# Mutating a minibinder against ribosomal protein uL18

The target was the bacterial large ribosomal subunit protein uL18.

Target sequence: MSAQTTVRRKLRTRRKVRVAAAERPRLSVFRSSKHIYAQIIDDSKGVTLASASSAAVKTGTKTDTAAAVGKALAEAATAKGVTKVVFDRGAYRYHGRVKALADAAREGGLDF

Starting binder sequence: SEKEAIKIIIKYIKILIRLAKEEAKKKGSKEAEFLSEYLEHMVRNYPGSLSRLIIAYNSALDILAKAGKDELLKELEKEVEKQ

Computed backbone of the complex, before any changes:
């Protein structure tokens, strides 16, 4: 068995604790000096429906990369029929790379 | 209990952070570098949220699997089993 499968099996019971469901999946953003990452999370199931990161997508400036990540996220999400989400920027301001990601995600078809 | 589950997942996440930092340093892996930063952020900012910690851990495993980091994942399994 793979390490991934074993860990998932050990944690399976804990996922049932998450019973409160949001009506829309949550678009969650993480940002560091070098990276930006976004995922769309179904909190009722405790799973990520789509994700994109600057580790896999790089182009131009950091802001250009953030836009590329937002576009990639929207493509992955819409391919799974997910379009309506709630934007969860956490403690980050709606500015700079976070804004570039969000704008690109909207242009790619996400509604938030 | 939920508090015991949080302790367990944080322990597993910390093992993964260490292994990811070693992978980034030794092999220059950008995925491992990113994941160590992301996971540290999640433990620091959401130490009481079982759901967020589980999602972060599972997301990291999926990213590592897609990046072909099978040896790192095998080492993680070995260390987790010792807990």
């Amino acid at each position: 068995m793979s390490a991934q499968t074993t860990v998932r099996r050990k944690l399976r019971t804990r996922r049932k604790v998450r019973v409160a469901a949001a009506e829309r999946p949550r678009l969650s953003v993480f940002r560091s000096s070098k990276h930006i990452y976004a995922q769309i999370i179904d909190d009722s199931k405790g799973v990520t429906l789509a994700s994109a990161s600057s580790a896999a997508v790089k182009t131009g400036t950091k802001t250009d990369t953030a836009a590329a990540v937002g576009k990639a996220l929207a493509e992955a999400a819409t391919a799974k029929g997910v379009t309506k989400v709630v934007f969860d920027r956490g403690a980050y301001r709606y500015h700079g790379r976070v804004k570039a990601l969000a704008d690109a995600a909207r242009e790619g078809g996400l509604d938030f | 209990s939920e508090k015991e589950a949080i302790k367990i997942i944080i322990k597993y996440i910390k093992i993964l952070i260490r292994l990811a930092k070693e992978e980034a340093k030794k092999k220059g892996s950008k995925e491992a570098e990113f994941l160590s930063e992301y996971l540290e952020h999640m433990v620091r900012n959401y130490p009481g949220s079982l759901s967020r910690l589980i999602i972060a851990y599972n997301s990291a495993l999926d990213i590592l699997a897609k990046a072909g980091k099978d040896e790192l994942l095998k080492e993680l399994e070995k260390e987790v089993e010792k807990q």

Every structure and binding outcome described here came from computational prediction, not from measurement.

## Round 1: Glu33Val

In silico, the Glu33Val variant's affinity declined relative to the baseline, which was the starting design. Glu33, in the binder's second helix, had formed a salt bridge with target Lys34 and a hydrogen bond to target His35, both loop residues. Valine's hydrocarbon side chain can do neither, which may explain why the variant had no reliable binding pose.

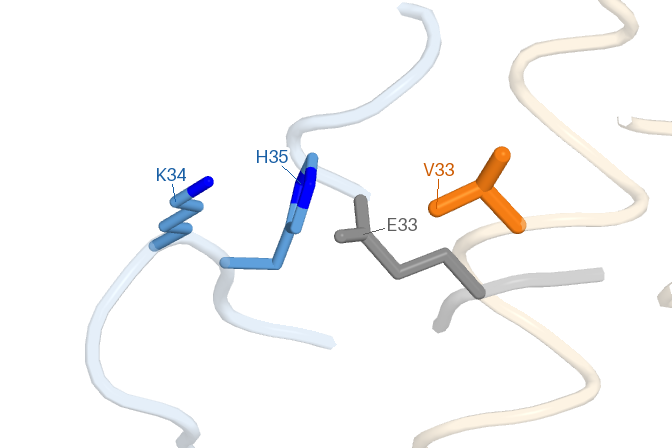
Glu33Val is shown near target Lys34 and His35, with the old side chain in gray, the new one in orange and target residues in blue. The close-ups each come from a single predicted structure, whose polar contacts are dashed; the text counts only contacts that most of the models share.

## Round 2: Ile55Met, Tyr57Phe and Ser59Ala

Given Ile55Met, Tyr57Phe and Ser59Ala, the variant was expected to fall short of the baseline in binding. Along the binder's third helix, Ile55 had rested against target Ile41 and Gly46, Ser59 had hydrogen-bonded to target Gln39 and Thr48, and Tyr57 had made no consistent contact. No dependable pose emerged. Losing the serine hydroxyl was a plausible cause, but it was not tested separately.

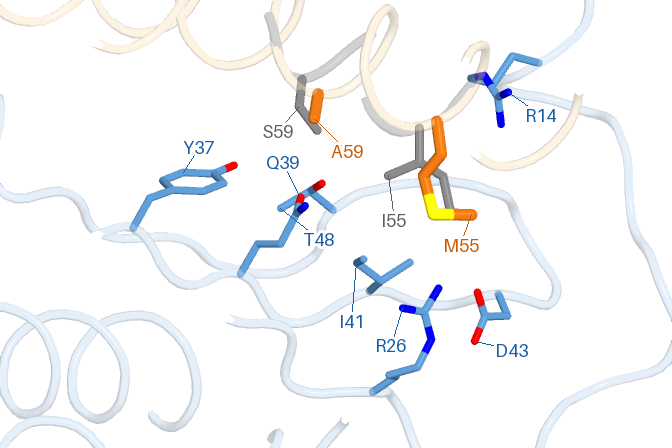
Ile55Met and Ser59Ala are shown with target residues including Gln39, Ile41 and Thr48.

## Round 3: Glu37Lys, Ile54Gly and Asp62Asn

In the variant carrying Glu37Lys, Ile54Gly and Asp62Asn, the modelled interaction with the target was weakened. Binder Glu37 had hydrogen-bonded to target Ser32 and binder Ile54 had lain against target Arg14, while binder Asp62 had no regular partner. The variant could not be placed with confidence. Either the charge reversal or the glycine, which removes a side chain and tends to destabilize helices, might have been responsible.

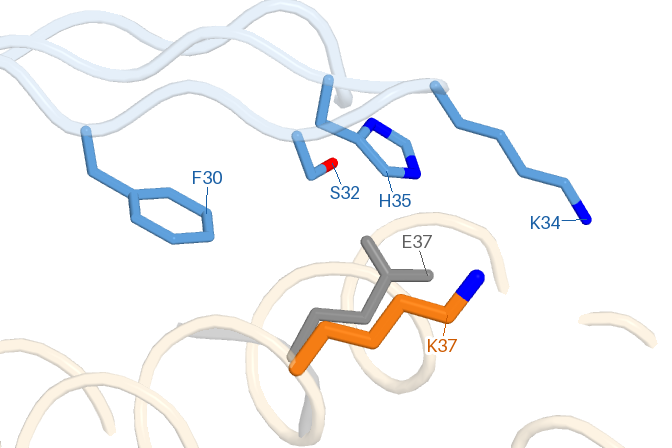
Glu37Lys is shown near target Ser32, Lys34 and His35, with the variant laid onto the earlier design's pose.

## Round 4: Glu33Gln

Following Glu33Gln, predicted binding was reduced. Glutamine keeps glutamate's length and can still hydrogen-bond, but it lacks the charge for a salt bridge with target Lys34. The pose became uncertain even after this conservative change, suggesting that the negative charge itself mattered.

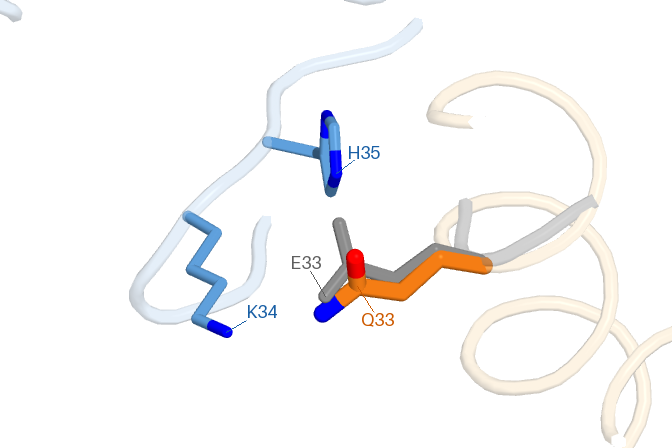
Glu33Gln is shown beside target Lys34 and His35, with the variant superimposed on the earlier design's pose.

## Round 5: Tyr38Met

Tyr38Met likely made the design a looser binder than the baseline. Tyr38, in the binder's second helix, had packed against Phe30 and Tyr37 on the target's strands and hydrogen-bonded to target Gln39. Methionine is hydrophobic but offers neither a flat ring nor a hydroxyl, a possible reason why no convincing pose was found.

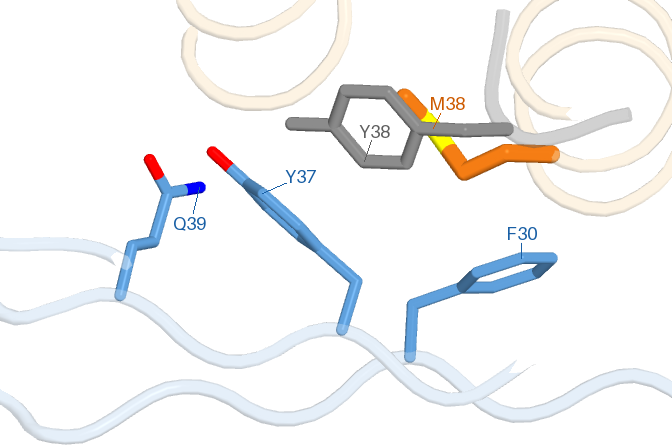
Tyr38Met is shown with target Phe30, Tyr37 and Gln39.

## Round 6: Tyr12Asp, Glu31Ile and Ser51Asp

In silico, affinity declined relative to the baseline with Tyr12Asp, Glu31Ile and Ser51Asp. Binder Tyr12 and Ser51, in the first and third helices, had made no lasting target contact, and binder Glu31 had only grazed target Ala55. The variant had no reliable pose, which these sparse contacts did not explain.

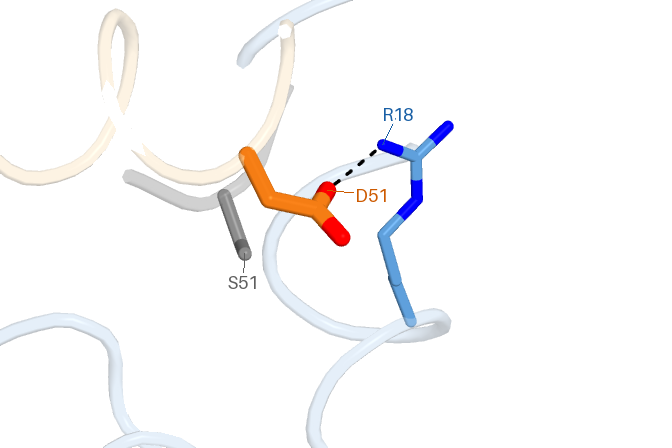
Ser51Asp is shown with target Arg18.

## Round 7: Glu77Tyr

Given Glu77Tyr, the variant was expected to surpass the baseline in binding. Position 77 lay in the binder's fourth helix, and neither glutamate nor tyrosine touched the target consistently, so the contacts offered no explanation. The variant became the new baseline.

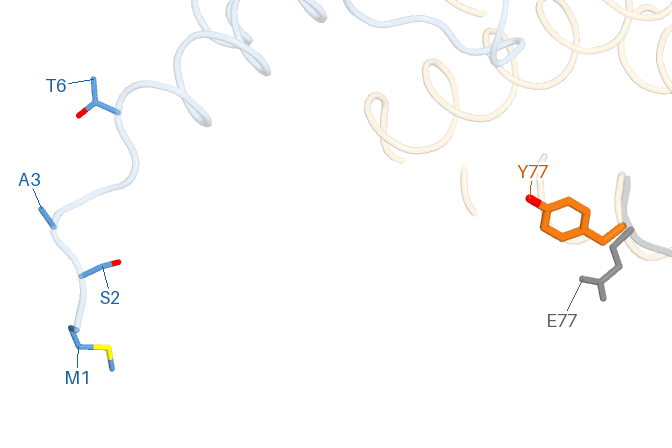
Glu77Tyr is shown with target Met1, Ser2, Ala3 and Thr6.

## Round 8: Lys30Glu, Glu33Ala and Tyr38Asp

In the variant carrying Lys30Glu, Glu33Ala and Tyr38Asp, the predicted interaction was greatly weakened, and no trustworthy pose remained. Binder Lys30 had merely brushed target His35 and Ala55. The other mutations removed the binder's salt bridge to target Lys34 and its ring against target Phe30 and Tyr37. Rounds 1, 4 and 5 made those losses the likelier causes, leaving the effect of Lys30Glu unknown.

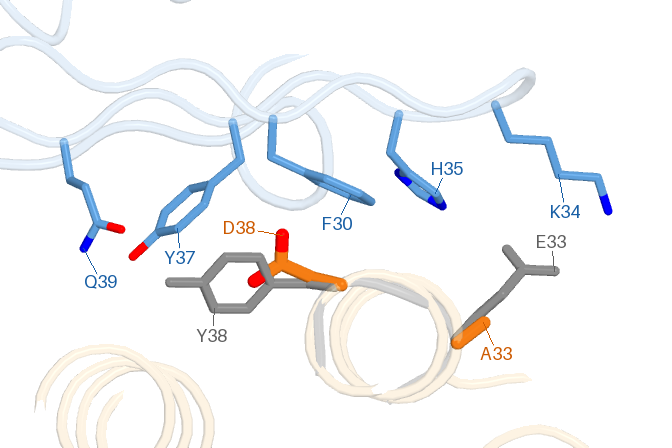
Tyr38Asp and Glu33Ala are shown with target Phe30, Lys34, His35, Tyr37 and Gln39, with the variant laid onto the earlier design's pose.

## Round 9: Tyr38Leu

Following Tyr38Leu, computed binding was sharply reduced, and the binder lacked a well-defined pose. Like methionine, leucine could supply neither aromatic packing against target Phe30 and Tyr37 nor a hydrogen bond to target Gln39. Hydrophobicity alone appeared insufficient here.

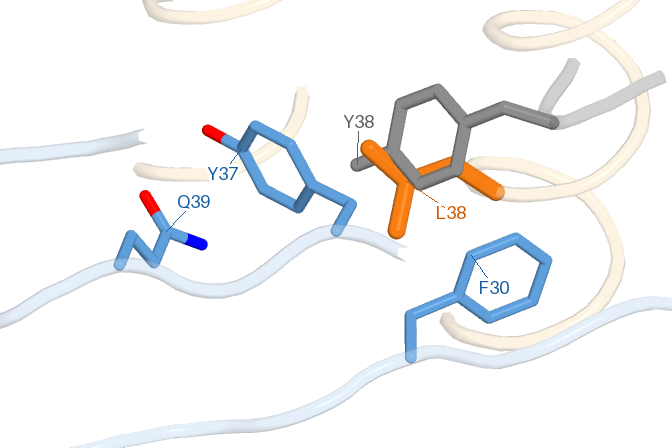
Tyr38Leu is shown with target Phe30, Tyr37 and Gln39.

## Round 10: Glu33Lys

Glu33Lys likely made the design a much looser binder than the baseline. It put a positive charge where glutamate had paired with target Lys34 and hydrogen-bonded to target His35. No credible pose was obtained, consistent with exchanging attraction for repulsion.

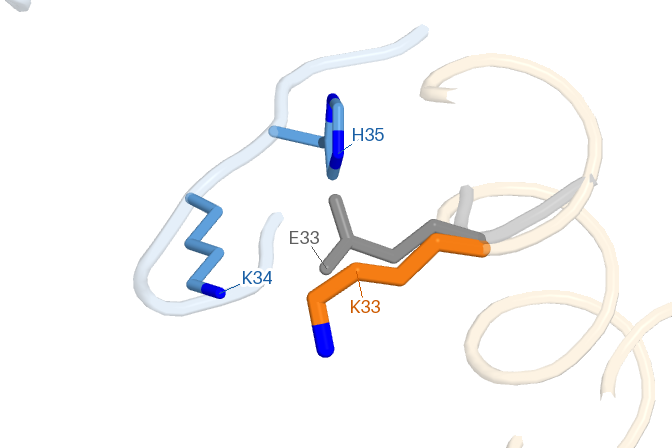
Glu33Lys is shown near target Lys34 and His35, with the variant placed on the earlier design's pose.

## Round 11: Glu31Ile

In silico, the Glu31Ile variant's affinity fell below that of the baseline. Both side chains made only glancing contact with target Ala55, so the added hydrophobic surface found little to cover. The contacts did not account for the decline.

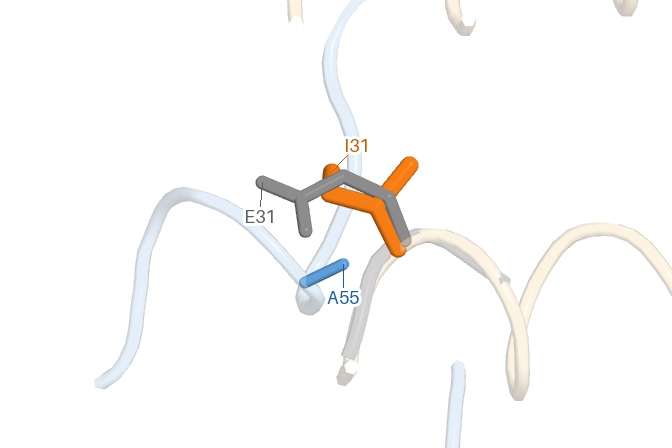
Glu31Ile is shown beside target Ala55, with the old binder laid onto the new pose.

## Round 12: Phe34Leu

Given Phe34Leu, the variant was expected to far surpass the baseline in binding. Phe34, in the binder's second helix, had packed against target Phe30, His35, Tyr37, Ser53 and Ala55. Leucine kept all of these except Ser53.

Its neighbors also gained packing: binder Lys30 against target Ala55, binder Glu33 against target His35, and binder Glu37 against target Phe30. The smaller side chain may have let the helix settle more snugly. The variant became the baseline.

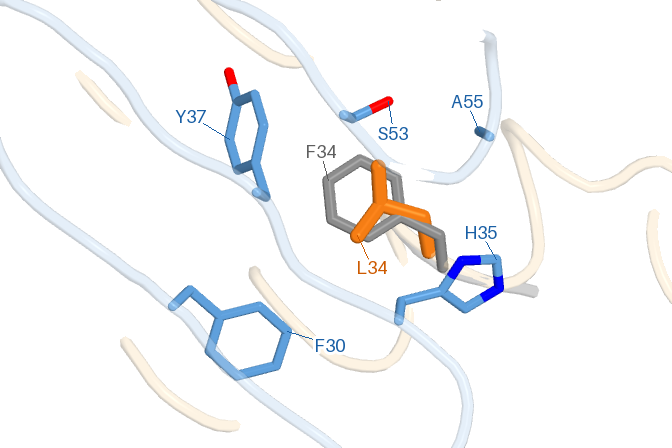
Phe34Leu is shown among target Phe30, His35, Tyr37, Ser53 and Ala55.

## Round 13: Glu31Leu, Tyr38Trp and Ala65Lys

In the variant carrying Glu31Leu, Tyr38Trp and Ala65Lys, the modelled interaction was much weakened. Binder Leu31 packed against target Ala55, which glutamate had only skimmed, and position 65 made no persistent contact before or after. Binder Trp38 still lay against target Phe30 and Tyr37 but lacked the hydrogen bond to target Gln39.

Elsewhere, binder Ser59 also lost its bond to target Gln39, while binder Glu33 and Leu34 lost packing with target His35 and Phe30, respectively. The larger ring may have disturbed the fit, although the combination prevented firm attribution.

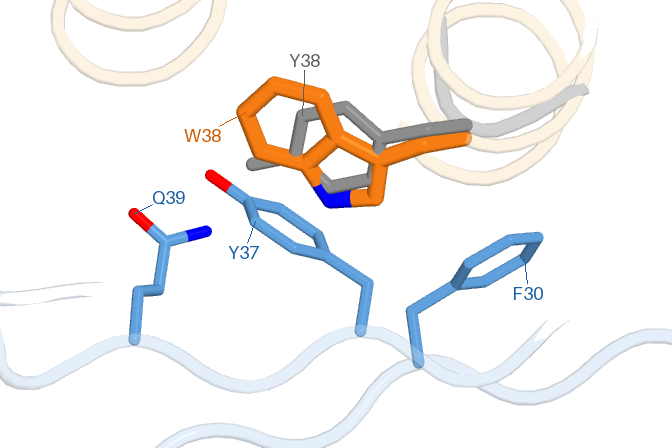
Tyr38Trp is shown with target Phe30, Tyr37 and Gln39.

## Round 14: Lys30Glu, Leu34Met and Ile63Glu

Following Lys30Glu, Leu34Met and Ile63Glu, predicted binding was enhanced. Binder Lys30 had packed against target Ala55. Glutamate kept that contact, added packing with target His35 and formed salt bridges with target Lys34 and Lys58, suiting these positively charged loops.

Binder Met34 retained target His35 and Tyr37, reached Ser53, and gave up Phe30 and Ala55. In the binder's third helix, Glu63 preserved isoleucine's packing against target Tyr37 while adding hydrogen bonds to that tyrosine and target Ser51. The new polar contacts plausibly helped, but no mutation could be credited individually. All three were carried into the baseline.

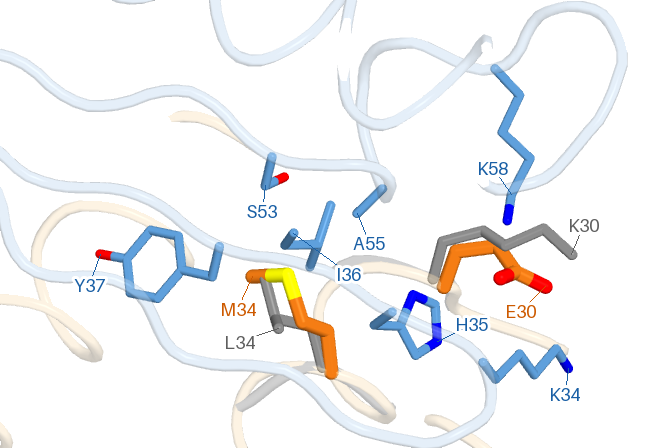
Leu34Met and Lys30Glu are shown with target residues including Lys34, His35, Tyr37 and Lys58, with the old binder laid onto the new pose.

## Round 15: Tyr38Val, Ile55Tyr and Lys66Thr

Together, Tyr38Val, Ile55Tyr and Lys66Thr likely made the design a far looser binder than the baseline. Valine removed the ring and hydroxyl that had engaged target Phe30, Tyr37 and Gln39, while tyrosine added bulk where binder Ile55 had met target Ile41 and Gly46. Binder Lys66 had only lightly touched target Ser51. The pose was unresolved, and earlier rounds made Tyr38Val the leading suspect.

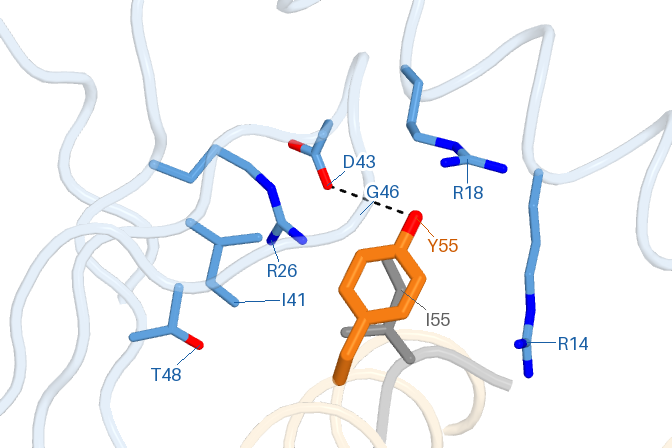
Ile55Tyr is shown with target residues including Arg26, Ile41 and Gly46.

## Round 16: Met34Ser

In silico, the Met34Ser variant's affinity dropped steeply relative to the baseline. Methionine had reached target His35, Tyr37 and Ser53, whereas serine packed only against His35. It was probably too short and polar to fill the space that phenylalanine, leucine and methionine had each occupied.

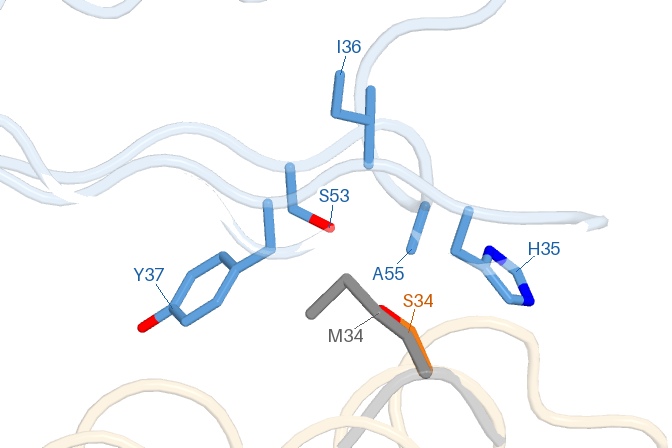
Met34Ser is shown with target His35, Ile36, Tyr37, Ser53 and Ala55.

## Round 17: His41Phe, Arg52Pro and Ile55Tyr

Given His41Phe, Arg52Pro and Ile55Tyr, the variant was expected to bind less well than the baseline. Binder Phe41 packed against target Phe30, as histidine had. Binder Tyr55 kept the contacts with target Ile41 and Gly46 and added a hydrogen bond to target Arg26.

Binder Arg52 had formed a salt bridge with target Asp88, despite lying near the like charge of target Arg26. Proline made no stable contact, and the pose shifted. The lost bridge or proline's strain on the third helix may have outweighed the new bond, but neither effect was isolated.

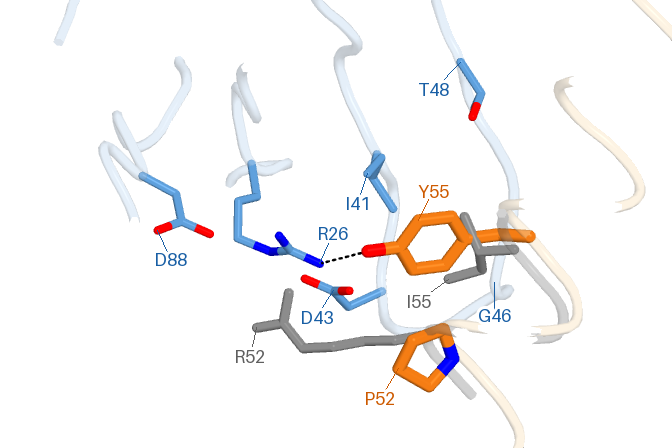
Ile55Tyr and Arg52Pro are shown with target residues including Arg26, Ile41, Gly46 and Asp88.

## The final design

The best design came from round 14 and differed from the start by Lys30Glu, Phe34Met, Ile63Glu and Glu77Tyr. Its interface was modelled with confidence, and it was predicted to bind far better than the starting design.

Final binder sequence: SEKEAIKIIIKYIKILIRLAKEEAKKKGSEEAEMLSEYLEHMVRNYPGSLSRLIIAYNSALDELAKAGKDELLKELYKEVEKQ

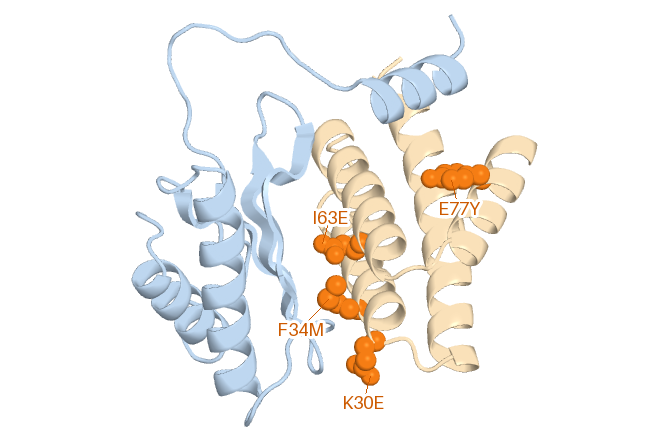
The whole final complex is shown with the target in pale blue, the binder in pale orange and side chains that differ from the start as orange spheres.

## What uL18 wants from a binder

The predictions favored an interface carried by the binder's second and third helices, with hydrophobic packing on the target's strands and acidic residues facing its lysine-bearing loops. The clearest preferences were for glutamate at binder position 33, paired with target Lys34 and His35, and tyrosine at 38, covering target Phe30 and Tyr37 while bonding to Gln39. Position 34 suited a medium-sized hydrophobic side chain: leucine outperformed phenylalanine, and methionine served in the best combination.

With less direct support, the predictions favored binder Glu30 near target Lys34 and Lys58, and binder Glu63 near target Tyr37 and Ser51. The binder's Glu37, His41, Arg52, Ile55 and Ser59 supplied further contacts but were only mutated in combinations. Its Tyr77 helped for reasons the contacts did not reveal.

The predictions argued against neutralizing or reversing the charge at binder position 33, replacing the tyrosine at 38, shrinking 34 to serine, or placing isoleucine at 31. Glycine and proline in the third helix also warranted caution, although each appeared only alongside other mutations.